# Mutating an antibody against a Cafeteria roenbergensis bromodomain protein

The surface this antibody covers belongs to a bromodomain-containing protein from Cafeteria roenbergensis. It spans helices and loops, mixing aromatic and aliphatic side chains with charged ones.

Target sequence: MSGDAAAAMLRLRLLQYLARIRRDDCYGLLNDEVNPEEVPGYADVIKQPMAWETMHKKILANEYDSIGAFEADFRLTCDNAMTFNAADTPWHEVATALLKAHGGLRKDSG

Starting antibody Fv: VH: EVQLQQSGADLVKPGASVKLSCTASGFDITRQGIHWVKQRPEQGLEWIGRIYPTYDLIKYDPKFQGKATITTDTSSNTAYLQLSSLTSEDTAVYYCASWSDNLLDSFDYWGQGTSVTVSS VL: DIQMTQSPASLSASVGETVTITCRASGNIRNYLAWYQQKQGKSPQLLVYSASNLADGVPSRFSGSGSGTQYSLKINSLQPEDFGSYYCQHSYSYPHTFGGGTKLEIK

Co-folded model of the target and the binder:
């Protein structure tokens, strides 16, 4: 398989994984990066912002060279939400659920 | 067109249980949460709880822990509210409600309400 | 739990007047606040979401404002069909508590 074909296959797989994640975040709570001007204190707590739309743009720009790199950004998105938001809020709840449902993105059947 | 259709009125005895239904059409409840709201006669609205069926995530107001049980049957696109150990304080209209896809913070869709009357 | 204190509990006004209903949250709810109208015998209906955005089909005489812990619903040029009860609700955290309600009576 050529390097171009392998990169295309990886991009397709990552788009499929992201589509599942976005479907399960049905209200889009983690879809966009937090605007620090609208959320005081966010930038003081969260040093590496991440979101589904940011990950989408990274897939299209070929910034992921492995499923593991993509999974790291998925975990970062959820961890940021759980760090900044109290446990009794929707953002924390959805992040926890998504980690439980999608925490192993390398979907080995066996 | 989005609709939430609720079951009919119930007259029940103290100590019994009742199970109310809320059937969605025009959207898939597995993709959106269903919330339950109580309104006693001449009283305001009280949020009971919510289920997100995709995750089986159920949240209750602590005041309704042990009183209310929220479940779903995704094959019939229906959510249920079961109320146990009924007392006169459970006499109320019960609404189901849902957020739209883009409105985390508001209920765009409401059922018509189900009246539950608890009498001796 | 965040509690919503809504005032006034009841209000009488004439057609054409401007009225304001307020909600105070016991903690910052960051504009995750909705306003509902409920007419006698009917389900509640959404008026305002995210503190200041009008729901589809709501007349422009309704407006929401506020931030942090203080929020208001204003009804300009009151019409006969505006009679009913009004409720605020936050969705910032669980439980998603409602305000106590305001009964608006038209003279």

Residues marked HC or LC belong to the binder's heavy or light chain, and unmarked residues belong to the target. Numbering runs sequentially along each chain rather than following an antibody scheme. Every structure and binding outcome here is a computational prediction, not a measurement.

Each design mutates the incumbent, the best design so far. The first incumbent is the starting Fv, whose position on the target is uncertain.

## Design 1: HC R31F, HC Y55F, LC Y92D

With HC R31F, HC Y55F and LC Y92D, the predicted association with the target seems to deteriorate. CDR-H1 loses a positive charge, CDR-H2 loses a hydroxyl, and CDR-L3 trades a ring for an acid. Neither version docks reliably, so contacts cannot explain the decline.

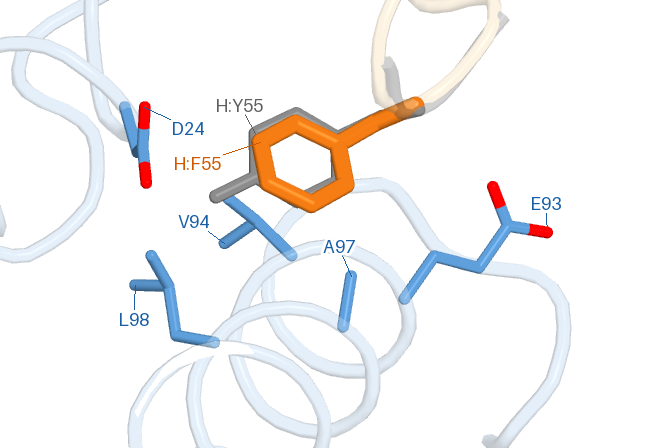
HC Y55F near D24, E93 and A97, with the old binder laid onto the new pose (old side chain gray, new orange, target blue). Throughout, dashed lines are the polar contacts of just the one model drawn; some don't hold up in repeat predictions, and the text doesn't count them.

## Design 2: HC R31I, HC T54R, HC L104V

Modeling suggests that, with HC R31I, HC T54R and HC L104V, the binder loses affinity. All three heavy-chain CDRs change, again without a trustworthy pose to interpret. The starting Fv stays.

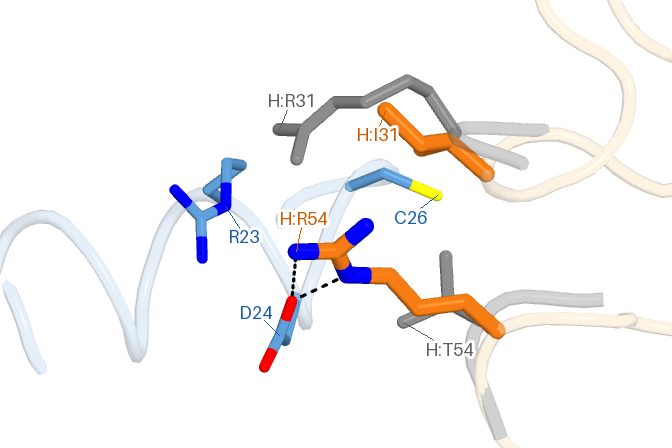
HC R31I and HC T54R beside R23, D24 and C26.

## Design 3: HC Y55I

Against the incumbent, HC Y55I is predicted to make a better binder. A credible pose emerges, with this CDR-H2 isoleucine resting against helical D24. Isoleucine cannot pair with a charge, so the benefit probably comes from a compact shape fitting where a ring does not. The mutation carries forward.

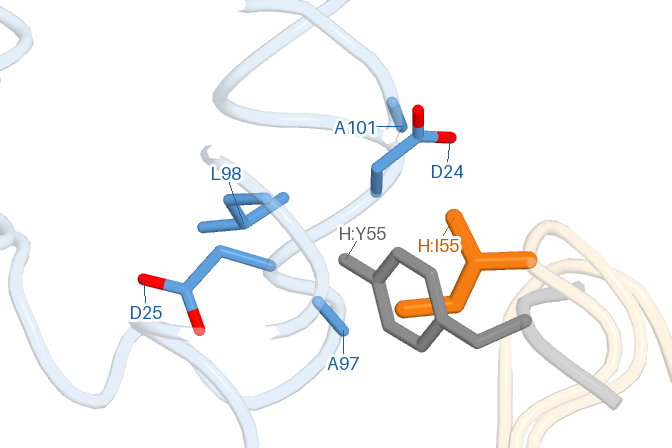
HC Y55I among D24, D25, A97 and L98.

## Design 4: LC Y94T

LC Y94T may render the binder far less potent than the incumbent, according to the prediction. In CDR-L3, the tyrosine lies against T89, P90 and E93, hydrogen-bonds to E93, and shares a backbone hydrogen bond with D88. Threonine keeps a hydroxyl but probably lacks the reach and breadth to replace it, and the pose becomes uncertain.

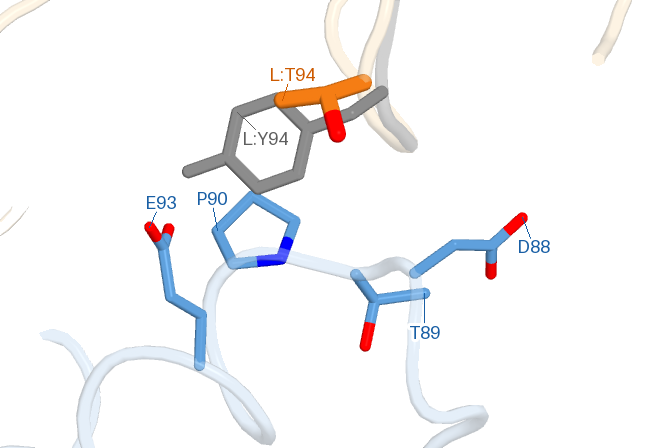
LC Y94T laid onto the earlier pose, beside D88, T89, P90 and E93.

## Design 5: HC D101L, HC L104I, LC Y92F

With HC D101L, HC L104I and LC Y92F, the modeled association seems to improve. In CDR-H3, HC L101 packs against Y27, whereas the aspartate has no steady partner. HC 104 shifts from L29, P90 and W91 to Y27, while LC 92 keeps its contact with W91 without the hydroxyl.

Greater hydrophobic cover for Y27 plausibly outweighs a new like-charge approach between HC R31 and R23. All three mutations carry forward, with their contributions unresolved.

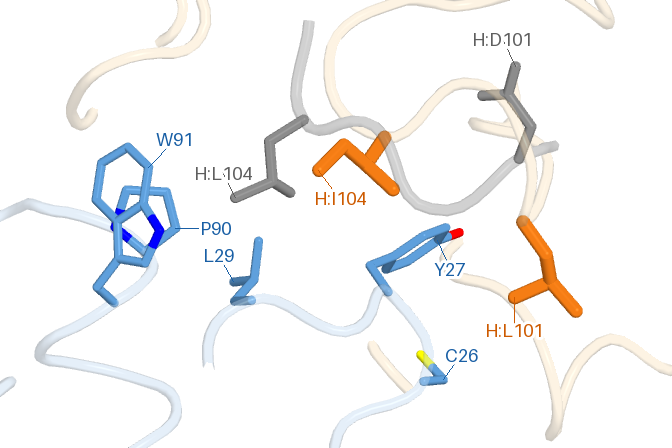
HC L104I and HC D101L near Y27, L29, P90 and W91.

## Design 6: HC I55Y, HC L57F, HC L101I

Modeling suggests that HC I55Y, HC L57F and HC L101I together cost much affinity. The original side chains meet D24, the E93/A97 pair and Y27, respectively, but the variant has no dependable pose. Two rings may crowd CDR-H2 against the helices, consistent with design 3.

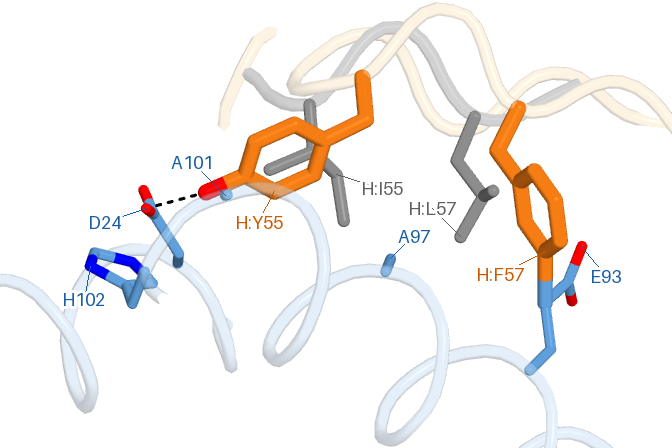
HC I55Y and HC L57F near D24, E93 and A97.

## Design 7: HC Y52S, HC I58N, LC S93Y

Against the incumbent, HC Y52S, HC I58N and LC S93Y are predicted to leave a poorer binder. HC 52 gives up Y27 and merely grazes D24, while HC 58 loses its faint contact with E93. The HC R50 salt bridge to E93 and the HC W99 backbone hydrogen bond to Y27 also vanish.

In exchange, LC 93 adds T89 to its contact with D88, HC T54 hydrogen-bonds to D24, HC I55 reaches A97, and HC D56 forms a salt bridge with K100. These gains apparently matter less than the hold on Y27 and E93.

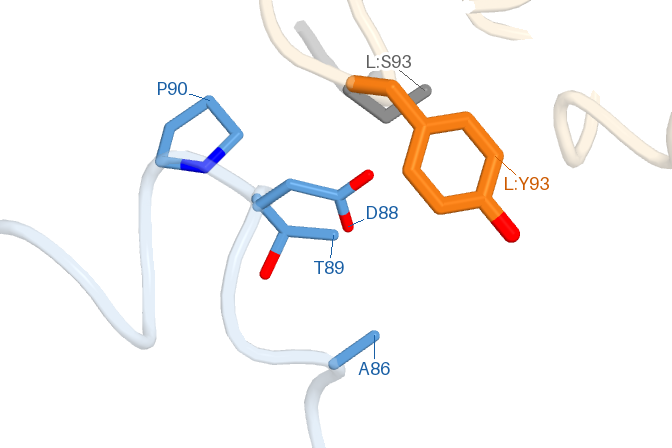
LC S93Y beside A86, D88, T89 and P90.

## Design 8: HC Q32L, HC L103K

HC Q32L and HC L103K may render the binder more potent than the incumbent, the model indicates. HC 32, in CDR-H1, only brushes Y27 before and after, and HC 103, in CDR-H3, now brushes it too.

The benefit may be indirect. HC S98 gains a hydrogen bond to Y27, HC I104 packs against L29, and HC R31 no longer sits near R23, although HC L101 loosens from Y27. Both mutations carry forward.

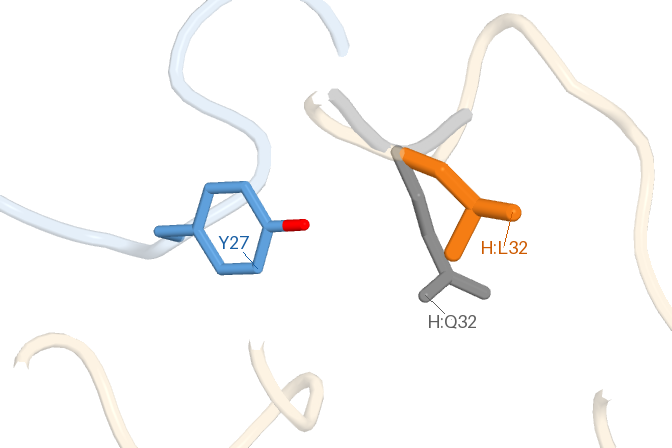
HC Q32L beside Y27.

## Design 9: HC D108N

With HC D108N, the computed association seems to hold. Neither acid nor amide makes steady target contact from this CDR-H3 position, which may explain why charge matters little. The incumbent stays.

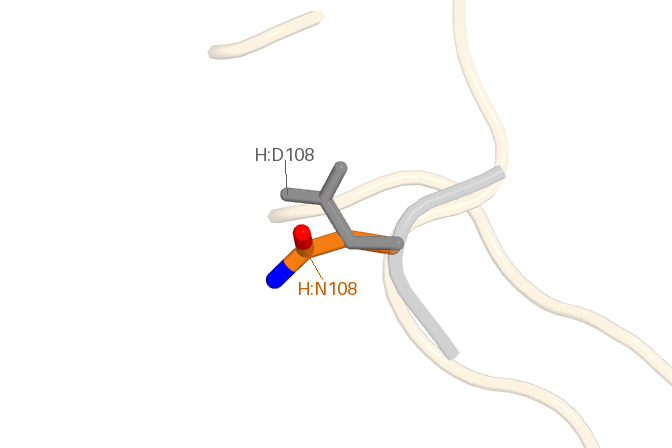
HC D108N, with no target residue close enough to draw.

## Design 10: HC I29F, HC S106N

Modeling suggests that, with HC I29F and HC S106N, the binder retains its affinity. These CDR-H1 and CDR-H3 positions have no steady target partner in either form. HC T54 gains a hydrogen bond to D24 without evident benefit, and neither mutation is kept.

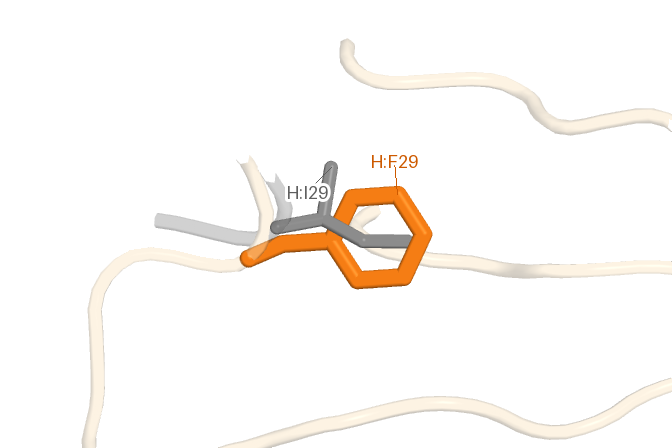
HC I29F, with no target residue in drawing range.

## Design 11: HC L57V, HC L101Q, LC S93G

Against the incumbent, HC L57V, HC L101Q and LC S93G are predicted to leave a far poorer binder. The shorter HC V57 keeps E93 but loses A97. LC G93 only skims D88, T89 and P90, where serine packs against D88. HC 101 still grazes C26 and Y27, but the HC W99 backbone bond to Y27 disappears. Several small losses may be adding up.

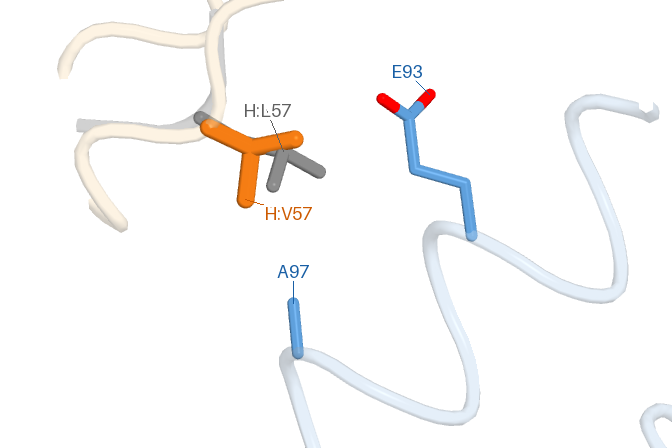
HC L57V beside E93 and A97.

## Design 12: HC I29F

HC I29F alone may leave the binder about as potent as the incumbent in the model. As in design 10, neither side chain engages the target, so the ring probably has nothing to add. It is not kept.

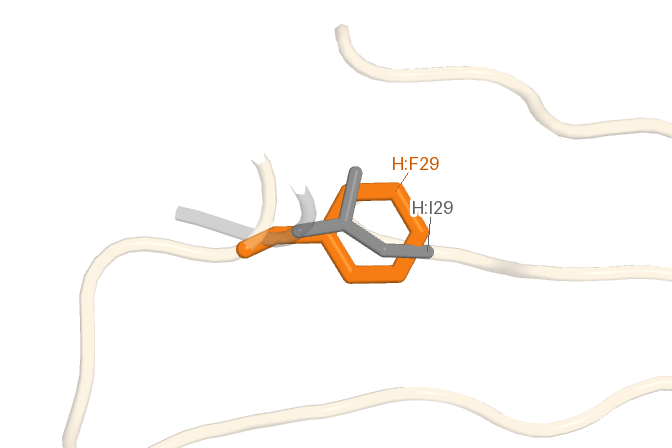
HC I29F, with no target residue near enough to show.

## Design 13: HC L32W, HC L57Y, LC Y32F

With HC L32W, HC L57Y and LC Y32F, the predicted association deteriorates sharply. In the incumbent, HC L32 brushes Y27, HC L57 meets E93 and A97, and LC Y32 in CDR-L1 lies against W91. The variant cannot be placed reliably. Crowding at HC 57 would echo design 6, but the bulky tryptophan or lost hydroxyl could also contribute.

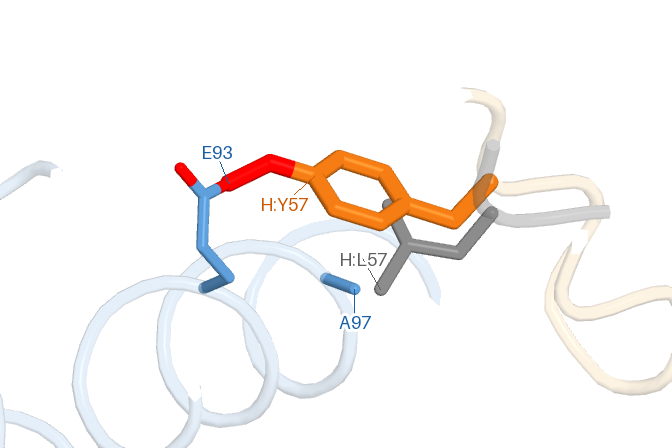
HC L57Y beside E93 and A97.

## Design 14: HC L101D, HC F107D

Modeling suggests that, with HC L101D and HC F107D, the binder loses much of its affinity. HC 101 moves from the edge of C26 and Y27 onto P90, bringing its negative charge near E93. HC 107 has no steady target contact either way, but its phenylalanine may support CDR-H3 internally.

HC W99 and HC I104 stop packing against Y27, and HC I104 also loses L29. New contacts (HC S100 with Y27, HC N102 with L29, LC Y94 with D88) apparently cannot compensate.

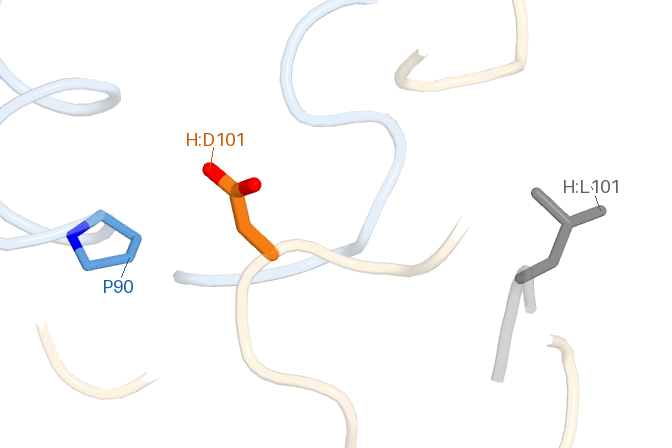
HC L101D near P90, with the old binder laid onto the new pose.

## Design 15: LC Y32P

Against the incumbent, LC Y32P is predicted to make a poorer binder. Tyrosine packs against W91, whereas proline hardly reaches it. HC I104 also loses L29, although HC L101 closes on Y27. The broad face of W91 probably favors an aromatic partner, and proline may also distort CDR-L1.

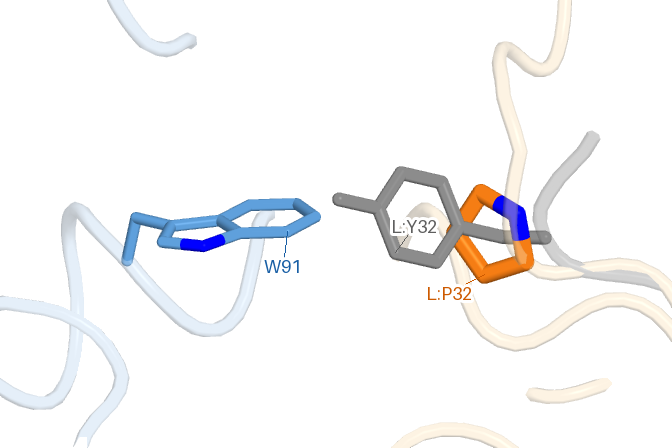
LC Y32P beside W91.

## Design 16: HC L57Y, HC I104L, LC R30K

HC L57Y, HC I104L and LC R30K may render the binder far less potent than the incumbent, by prediction. Beforehand, HC L57 covers E93 and A97, HC I104 spans Y27, L29 and W91, and LC R30 skims V39, F84 and W91. Afterward, no pose is convincing. A ring at HC 57 is again a suspect, though never tested alone.

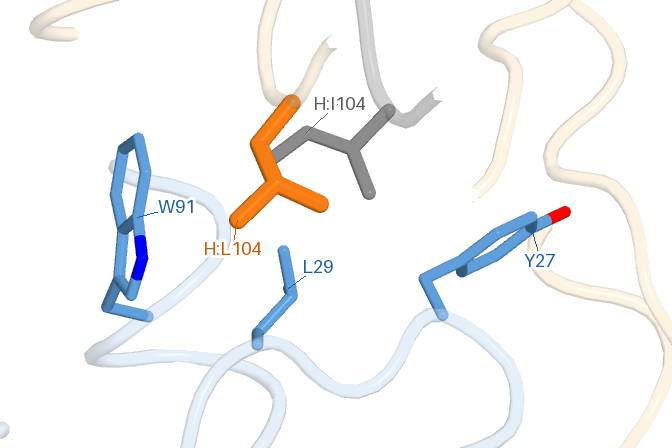
HC I104L among Y27, L29 and W91.

## Design 17: HC I55H, LC Y94I

With HC I55H and LC Y94I, the modeled association seems to deteriorate greatly. The mutations replace a partner of D24 and the tyrosine spanning T89, P90 and E93, leaving the pose unresolved. Designs 3 and 4 suggest that either could hurt: histidine returns a ring to HC 55, and the isoleucine side chain cannot hydrogen-bond to E93.

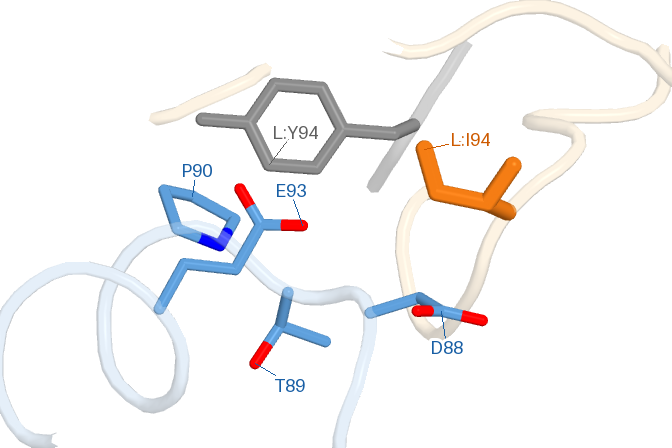
LC Y94I beside D88, T89, P90 and E93.

## The resulting antibody

Design 8 is the best overall, carrying HC Q32L, HC Y55I, HC D101L, HC L103K, HC L104I and LC Y92F. It is predicted to bind far better than the start, with moderate confidence in its interface.

Final sequence: VH: EVQLQQSGADLVKPGASVKLSCTASGFDITRLGIHWVKQRPEQGLEWIGRIYPTIDLIKYDPKFQGKATITTDTSSNTAYLQLSSLTSEDTAVYYCASWSLNKIDSFDYWGQGTSVTVSS VL: DIQMTQSPASLSASVGETVTITCRASGNIRNYLAWYQQKQGKSPQLLVYSASNLADGVPSRFSGSGSGTQYSLKINSLQPEDFGSYYCQHSFSYPHTFGGGTKLEIK

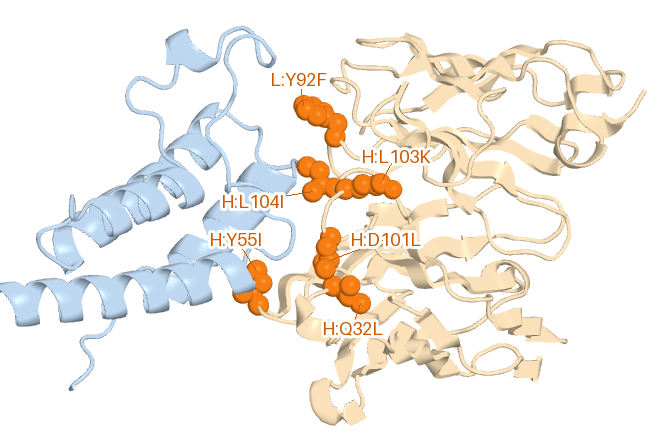
The final complex, with the target pale blue, the binder pale orange and the mutated side chains as orange spheres.

## What this target wants

The predictions favor surrounding Y27 with aromatic and aliphatic packing from HC Y52, HC W99 and HC I104, plus hydrogen bonds from HC S98 and the backbones of HC G33 and HC W99. For W91, they favor rings at LC 32 and LC 92, alongside HC I104, which also covers L29.

From D88 to E93, they favor tyrosine at LC 94, supported by LC S93 and the positive charge of HC R50. Against the helices, they prefer medium-sized aliphatic side chains: isoleucine at HC 55, joining HC T54 on D24, and leucine at HC 57 over E93 and A97.

Single mutations argue against tyrosine at HC 55, threonine at LC 94 and proline at LC 32. Combined mutations warn, less conclusively, against enlarging or shortening HC 57, removing the HC 52 ring, and placing acids at HC 101 and HC 107.